An arginine stood at the middle of the binding site, offering both a positive charge to pair with and a long hydrocarbon stem to lean against. It belonged to a helical stretch of the target, a DNA-binding protein from Burkholderiales, where charged side chains were interspersed with leucines and valines.

Target sequence: MRLTRFSDIGLRVLMYLAREQRSPAVTVAEVACQFDISHNHLVKVVGAMAKLGWIDALRGRHGGISLAVPADRLRIGDVLQVLEGRGEAGDCQGLICRQAGDCGLRQALRGGMQAFYAAMNRHTLADIVSGDTGELIVGMHRKFLVRELREES

Starting minibinder, 77 residues: SGIRQELIAITKAMMSETMTKFENTVDEMPATMQKMAEDDDEENNKKNKAYLGGLIKLEFELWIKMQILLAILKALQ

The predicted pose of the binder on its target:
Amino acid sequence: MRLTRFSDIGLRVLMYLAREQRSPAVTVAEVACQFDISHNHLVKVVGAMAKLGWIDALRGRHGGISLAVPADRLRIGDVLQVLEGRGEAGDCQGLICRQAGDCGLRQALRGGMQAFYAAMNRHTLADIVSGDTGELIVGMHRKFLVRELREES
Amino acid sequence: SGIRQELIAITKAMMSETMTKFENTVDEMPATMQKMAEDDDEENNKKNKAYLGGLIKLEFELWIKMQILLAILKALQ
Repeated sequence: MRLTRFSDIGLRVLMYLAREQRSPAVTVAEVACQFDISHNHLVKVVGAMAKLGWIDALRGRHGGISLAVPADRLRIGDVLQVLEGRGEAGDCQGLICRQAGDCGLRQALRGGMQAFYAAMNRHTLADIVSGDTGELIVGMHRKFLVRELREES
Repeated sequence: SGIRQELIAITKAMMSETMTKFENTVDEMPATMQKMAEDDDEENNKKNKAYLGGLIKLEFELWIKMQILLAILKALQ
């Protein structure tokens, strides 16, 4: 099963913000550079997550993005369900589900997706950024800060 | 003084070299982690885990060195 690009970007942003309290603040431009994401796509995802209350986004020269909720309180299944809910798998607005009598496939797909989200909810954002993945994220932050120092000279 | 300027130049050269080694070390981590995820051989996975552990340790040591060099540079300027 494959996540939408919107959900993939959302998870990458949340993971990046979860391991470091940044000074200077993390910017959208930094995240776009670090993950090779178009700025326009990233702005849409960040805006949505700010409206959901998962991140704080401050405008201006000294602004940036940060987690608005502790990483150990963001359950991964809940995050994915919200982000994927913009285009639910097996959405019957399509051609197959126009027929009134076909609820069996939709029910099976929904049951499978709920089981997936329930299994993913055994993990928090804090859990998934621990260990080796967390060390990679720390390295990514430090690499960006090194590049900023190099450009200042 | 000329000595102060020489120390600044030396510190900047050490900083630049350390930054390059740091960036290369961080850049190796994703490739090593991908090998660990894709390789089913137990001996290869053990080697890749040890190599990744070495990269993480080196990354930290280089980061600390850069912080020390930065502090020295700020003190000289």

That arginine was Arg142, and the site ran from Asp132 to Arg150, so residues numbered in this range always belong to the target. Helix 1 of the binder lay along the site from Leu136 to Arg150, forming salt bridges with Lys143 and Arg150. Helix 2 ran beside it, reaching from Asp132 to Leu149.

All structures and outcomes here were computed, and none was measured in an experiment. Each candidate carried one change to the reference, meaning the best design so far, which at first was the starting sequence.

The first candidate, F22K, replaced a helix 1 phenylalanine that rested against the target's Arg142, Lys143 and Val146. When it was introduced, predicted binding was greatly weakened, and no reliable bound arrangement emerged. The ring probably covered the valine and the stems of the two basic residues, whereas lysine brought a positive charge close to theirs.

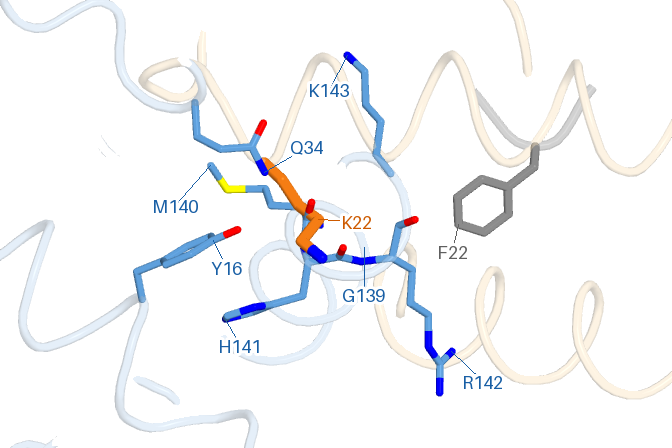
F22K overlaid on the reference pose, with the old side chain gray, the new one orange and target residues, including Arg142 and Lys143, blue. Here and below, any dashes link polar atoms that lie close in one sampled model; the text follows the consensus of the predictions, so the two can differ.

E59D shortened the helix 2 glutamate that formed a salt bridge with Arg142. Of the two designs, the reference was by far the better predicted binder. The candidate could not be placed on the target with confidence. Keeping the charge was evidently not enough in this background, perhaps because aspartate held it one carbon closer to the backbone.

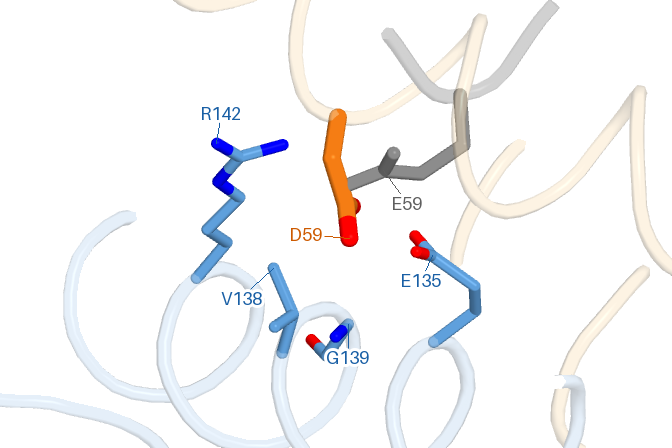
E59D overlaid on the reference pose, near target Glu135 and Arg142.

T20F put an aromatic ring in place of a helix 1 threonine that only grazed Arg150. The change was a large loss for predicted binding and left the complex uncertain. So faint an original contact explained little, although the ring may have been too bulky for this edge of the interface.

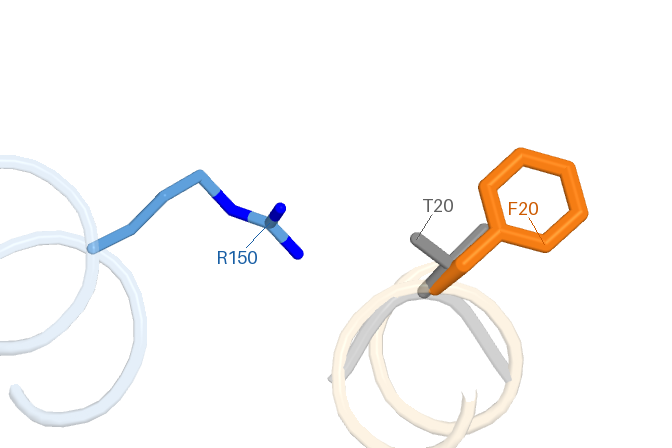
T20F overlaid on the reference pose, beside target Arg150.

F22E exchanged the binder's ring against Arg142, Lys143 and Val146 for an acid. It rendered the binder much less sticky in the prediction, with no dependable pose. A negative charge might seem suited to such basic neighbours, but both charges had now failed here, suggesting that the broad nonpolar surface was what mattered.

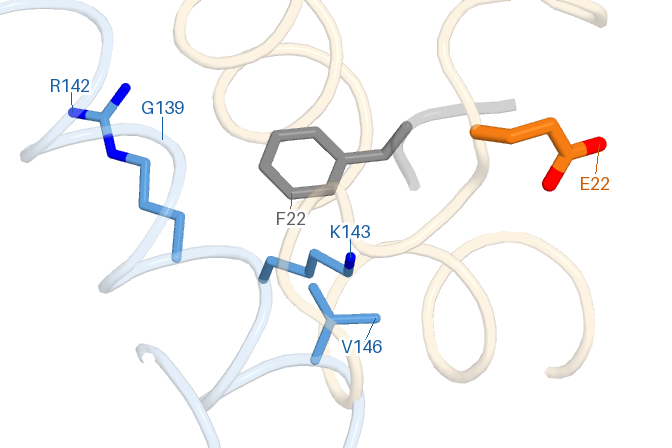
F22E overlaid on the reference pose, among target Arg142, Lys143 and Val146.

T20R placed a long, basic side chain where the binder's threonine brushed Arg150. Against the reference, its computed binding was far weaker. No convincing complex formed, so the cause could only be inferred: a second arginine might have crowded or repelled the target's own.

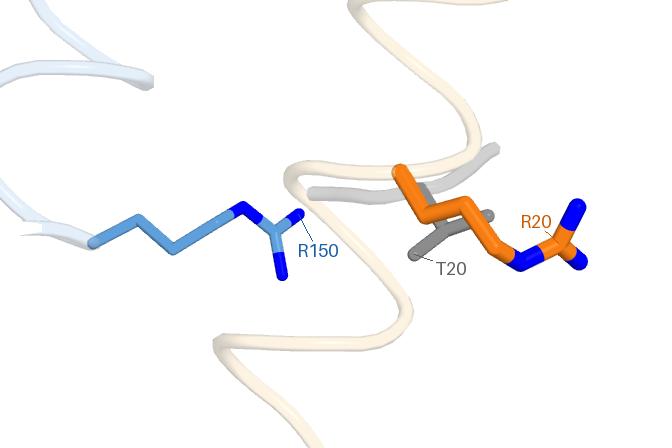
T20R overlaid on the reference pose, next to target Arg150.

M66L swapped a helix 2 methionine lying against Val146 for leucine. Predicted binding under this change was improved, and the candidate became the reference. The leucine settled against the target's Leu149 instead. Being branched and less flexible than methionine, it may have fitted this hydrophobic end of the site while giving up less freedom of movement.

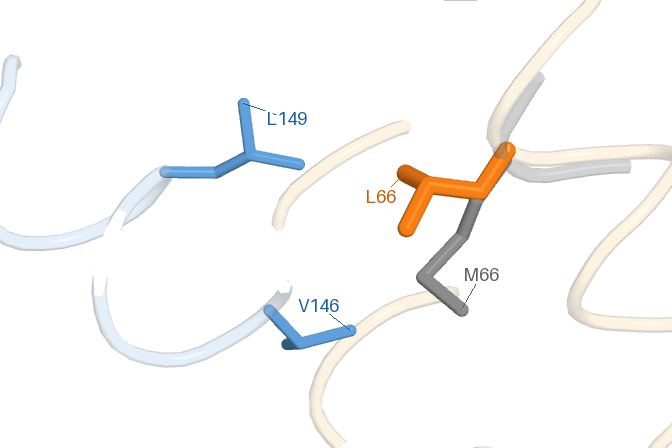
M66L with target Val146 and Leu149.

T20D gave the binder an acid at the threonine that lightly touched Arg150. When it was introduced into the new reference, modelled binding was essentially unchanged, and the change was not kept. Aspartate did form a salt bridge with Arg150. Ion pairs at an interface's edge often add little, since both partners already interact well with water.

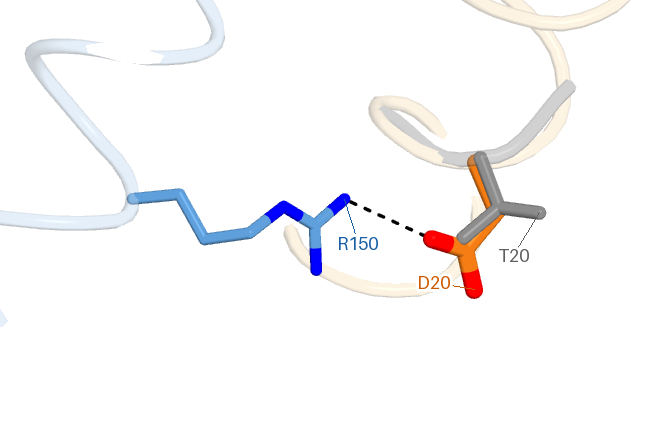
T20D beside target Arg150.

V26L enlarged the helix 1 valine that sat against Gly139 and Lys143. Between candidate and reference, the prediction strongly favored the reference. The candidate had no trustworthy bound pose. Glycine lacks a side chain and lets a neighbouring helix come very close, so even one extra carbon may have wedged the helices apart.

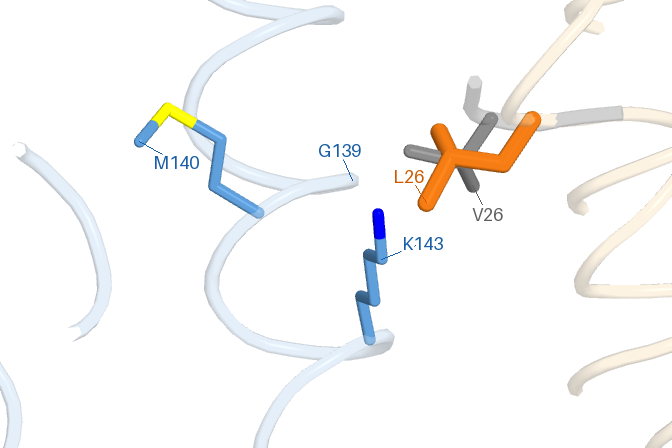
V26L with target Gly139, Met140 and Lys143.

E23D trimmed a helix 1 glutamate that both leaned on Val146 and paired with Arg150. This was a loss for predicted binding. Aspartate kept the salt bridge but lost the contact with Val146, suggesting that glutamate's hydrocarbon stem had been contributing alongside its charged tip.

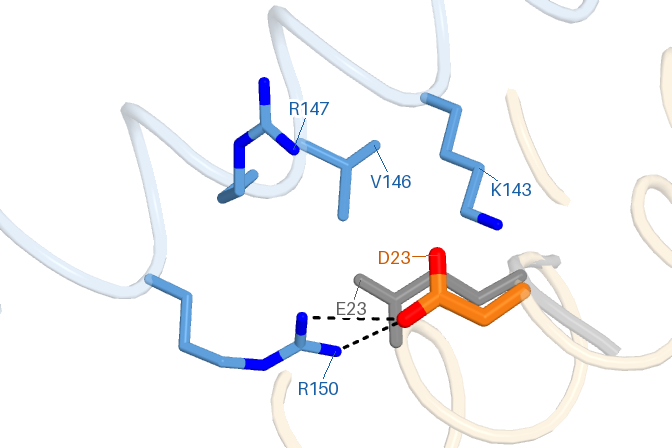
E23D with target Lys143, Val146, Arg147 and Arg150.

E59W replaced the binder's acidic partner for Arg142 with tryptophan. It made the binder far less sticky in the model, and no bound arrangement could be trusted. Tryptophan can stack against arginine, but its large rings probably could not be accommodated at this position.

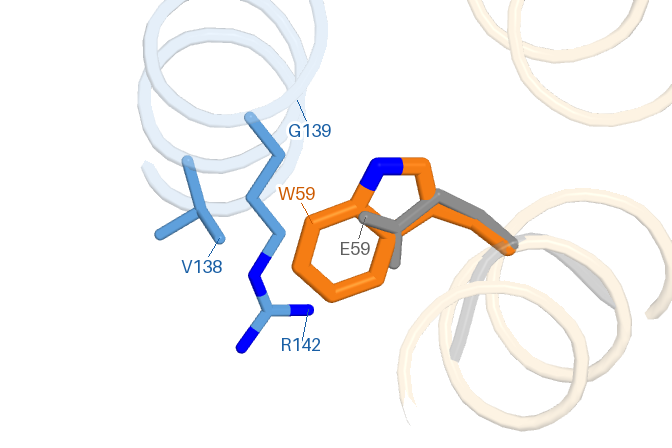
E59W overlaid on the reference pose, near target Val138, Gly139 and Arg142.

F60K substituted lysine for a helix 2 phenylalanine that scarcely reached Arg142. Compared with the reference, predicted binding was far stronger, and the change was carried forward with M66L. Lys60 formed a salt bridge with the target's Glu135, while the binder's Glu59 now also lay near that acid despite their like charges. Either the new ion pair or the removal of a poorly placed ring could have accounted for the gain.

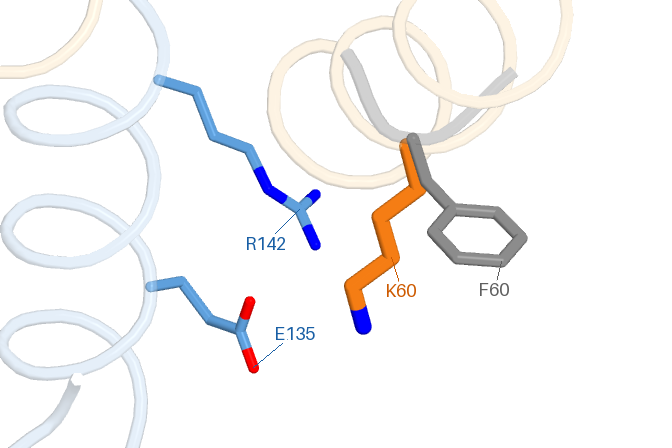
F60K with target Glu135 and Arg142.

E23R reversed the charge of the binder's glutamate that contacted Val146 and Arg150. Computed binding was severely impaired, and the binder's placement became uncertain. An attraction to Arg150 had probably turned into repulsion, which would explain why this cost more than shortening the acid had.

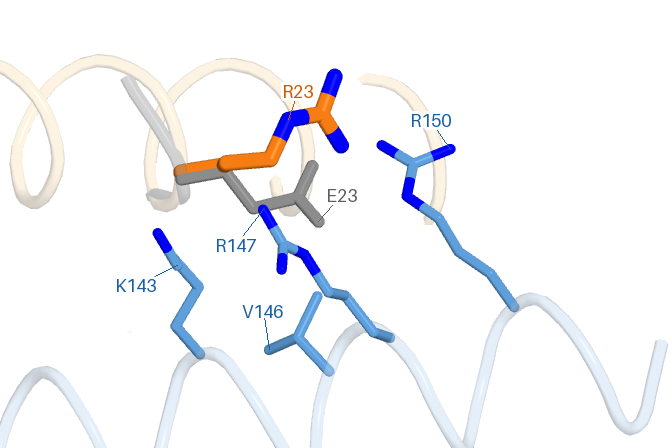
E23R overlaid on the reference pose, among target Lys143, Val146, Arg147 and Arg150.

L66N put a polar amide in place of the binder's leucine, which in the current reference only skimmed Val146. With it introduced, predicted binding was greatly weakened. Asn66 made glancing contact with Val146 and Leu149, but the binder's Trp63 shifted from Leu145 to Val146, and its Leu70 lost its hold on Leu149. Leucine therefore seemed to support the surrounding hydrophobic cluster more than its direct contacts implied.

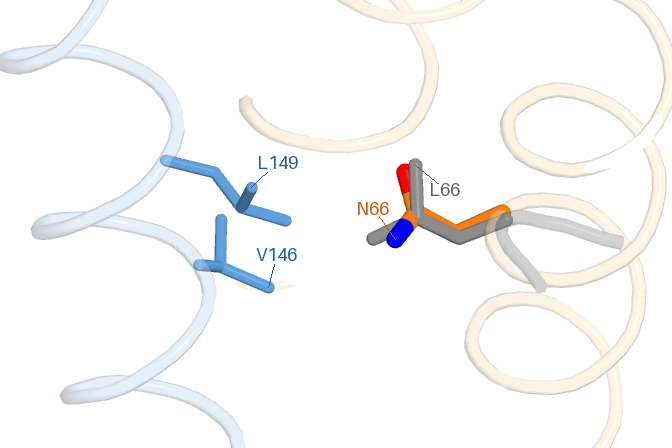
L66N with target Val146 and Leu149.

W63Q removed the helix 2 tryptophan that lay across Arg142 and Leu145. Of the pair, the reference was much the better binder in the prediction, and the candidate found no reliable pose. Glutamine, smaller and more polar, presumably could not cover the arginine's stem and the leucine as the flat rings had.

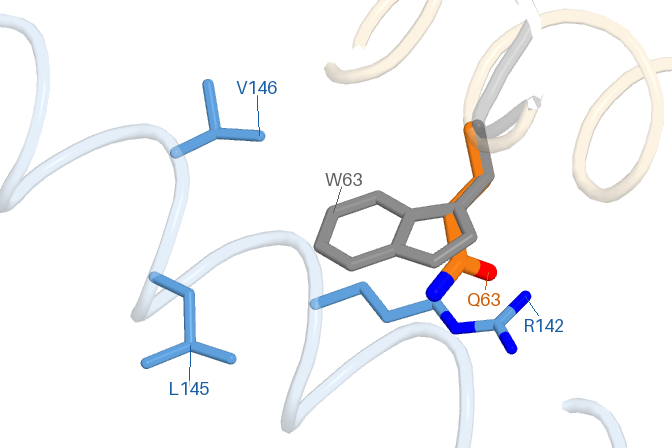
W63Q overlaid on the reference pose, near target Arg142, Leu145 and Val146.

K60N replaced the binder's lysine, paired with Glu135, with a neutral amide. The change was neutral for predicted binding, so lysine stayed. Asn60 gave up the salt bridge and made a hydrogen bond to Arg142. That bond may have compensated, or the bridge may never have been the main benefit of replacing phenylalanine.

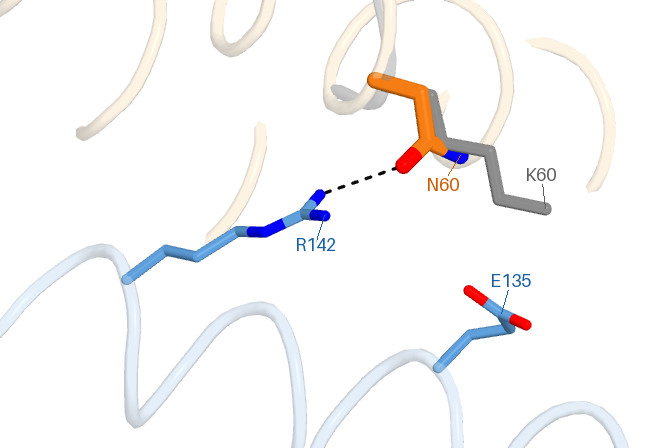
K60N with target Glu135 and Arg142.

I56R introduced arginine where a helix 2 isoleucine pressed against Glu135. It left the binder much less sticky by prediction, without a credible bound pose. Although the acids Asp132 and Glu135 were nearby, compact nonpolar packing apparently served better here than a long side chain of opposite charge.

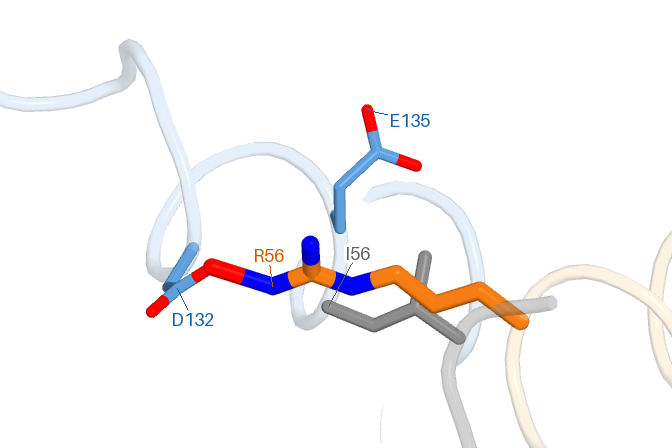
I56R overlaid on the reference pose, near target Asp132 and Glu135.

V26E placed an acid at the binder's valine facing Gly139 and Lys143. Relative to the reference, modelled binding was weaker. Glu26 kept both contacts and the binder's Leu66 gained one with Leu149, but its Glu59 moved away from Glu135 and lost the bridge to Arg142. The longer side chain may have nudged the interface, with its flexibility and charge making it less disruptive than leucine.

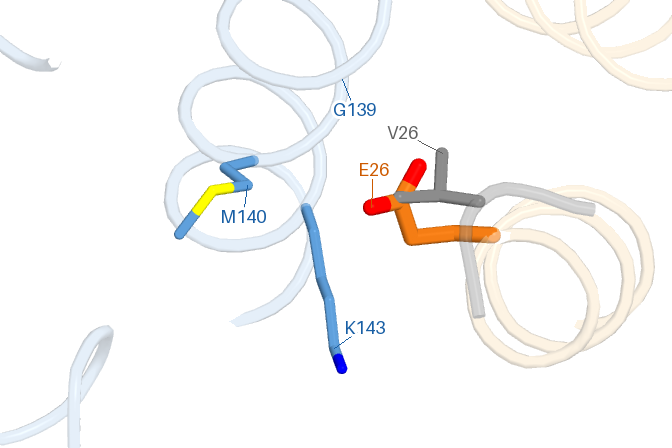
V26E with target Gly139, Met140 and Lys143.

E59T removed the binder's acid that paired with Arg142 while sitting close to Glu135. Predicted binding was preserved, and the reference stayed. Threonine made no lasting contact with the target, so losing the attraction may have been offset by relieving the repulsion. Aspartate and tryptophan had been tried while Phe60 was still present, and that background may have depended more on the bridge.

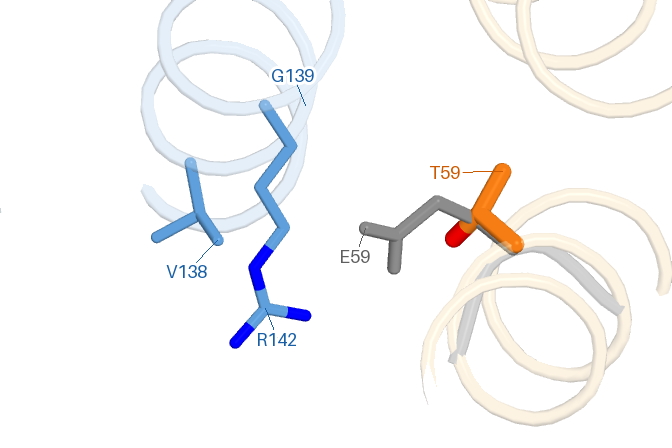
E59T with target Val138, Gly139 and Arg142.

K60S exchanged the binder's lysine, and its bridge to Glu135, for a small serine. When it was introduced, computed binding was essentially unchanged, and lysine was retained. Ser60 merely brushed Arg142, and the binder's Glu59 no longer sat near Glu135. With lysine, asparagine and serine performing alike, the earlier gain most likely came from removing phenylalanine.

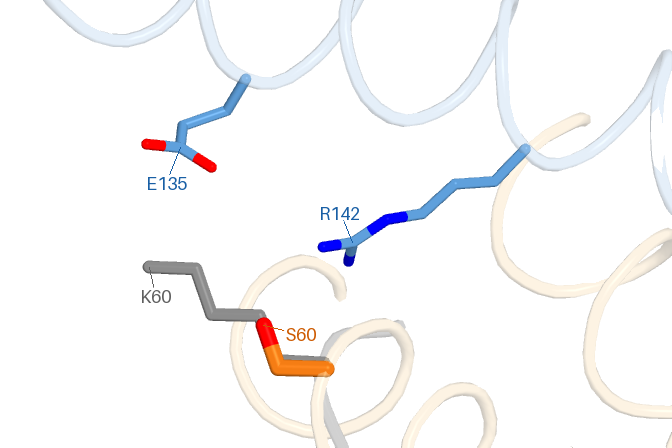
K60S with target Glu135 and Arg142.

The best design overall carried M66L and F60K. Its predicted binding was far better than that of the start, and its interface was modelled with confidence.

Final sequence: SGIRQELIAITKAMMSETMTKFENTVDEMPATMQKMAEDDDEENNKKNKAYLGGLIKLEKELWIKLQILLAILKALQ

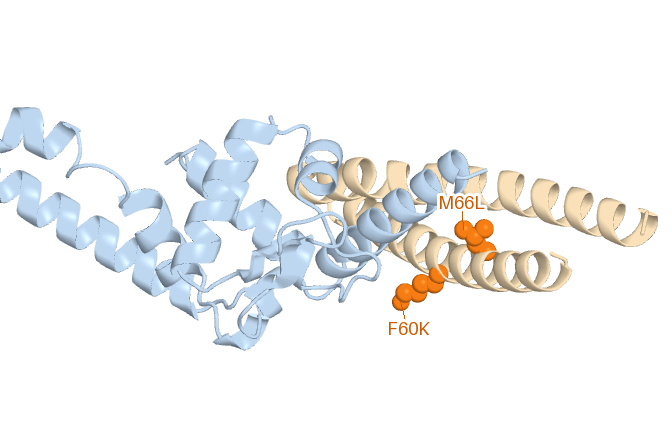
The final complex, with the target pale blue, the binder pale orange and the M66L and F60K side chains as orange spheres.

The predictions favored a binder that laid nonpolar side chains along the target helix, including over the stems of its charged residues. The binder's Phe22 and Trp63 supplied aromatic surfaces around Arg142, its small Val26 fitted opposite Gly139, and its Ile56 rested on Glu135. Leucine was preferred at position 66, near the target's Val146 and Leu149. The binder's Met19, Met29, Pro30, Met33, Leu52 and Leu70 extended the packing, and its Asp27 paired with Lys143, but none of these was varied.

Among the binder's polar positions, the predictions favored glutamate at 23, long enough to reach both Val146 and Arg150. Position 60 did well with each polar residue tried, and with lysine there, position 59 accepted glutamate or threonine. Position 20 suited a small residue such as threonine or aspartate. The choices to avoid were arginine facing Arg150, added bulk at 20 or 26, aspartate or tryptophan at 59, phenylalanine at 60, and polar replacements within the hydrophobic strip, even where an opposite charge lay close by on the target.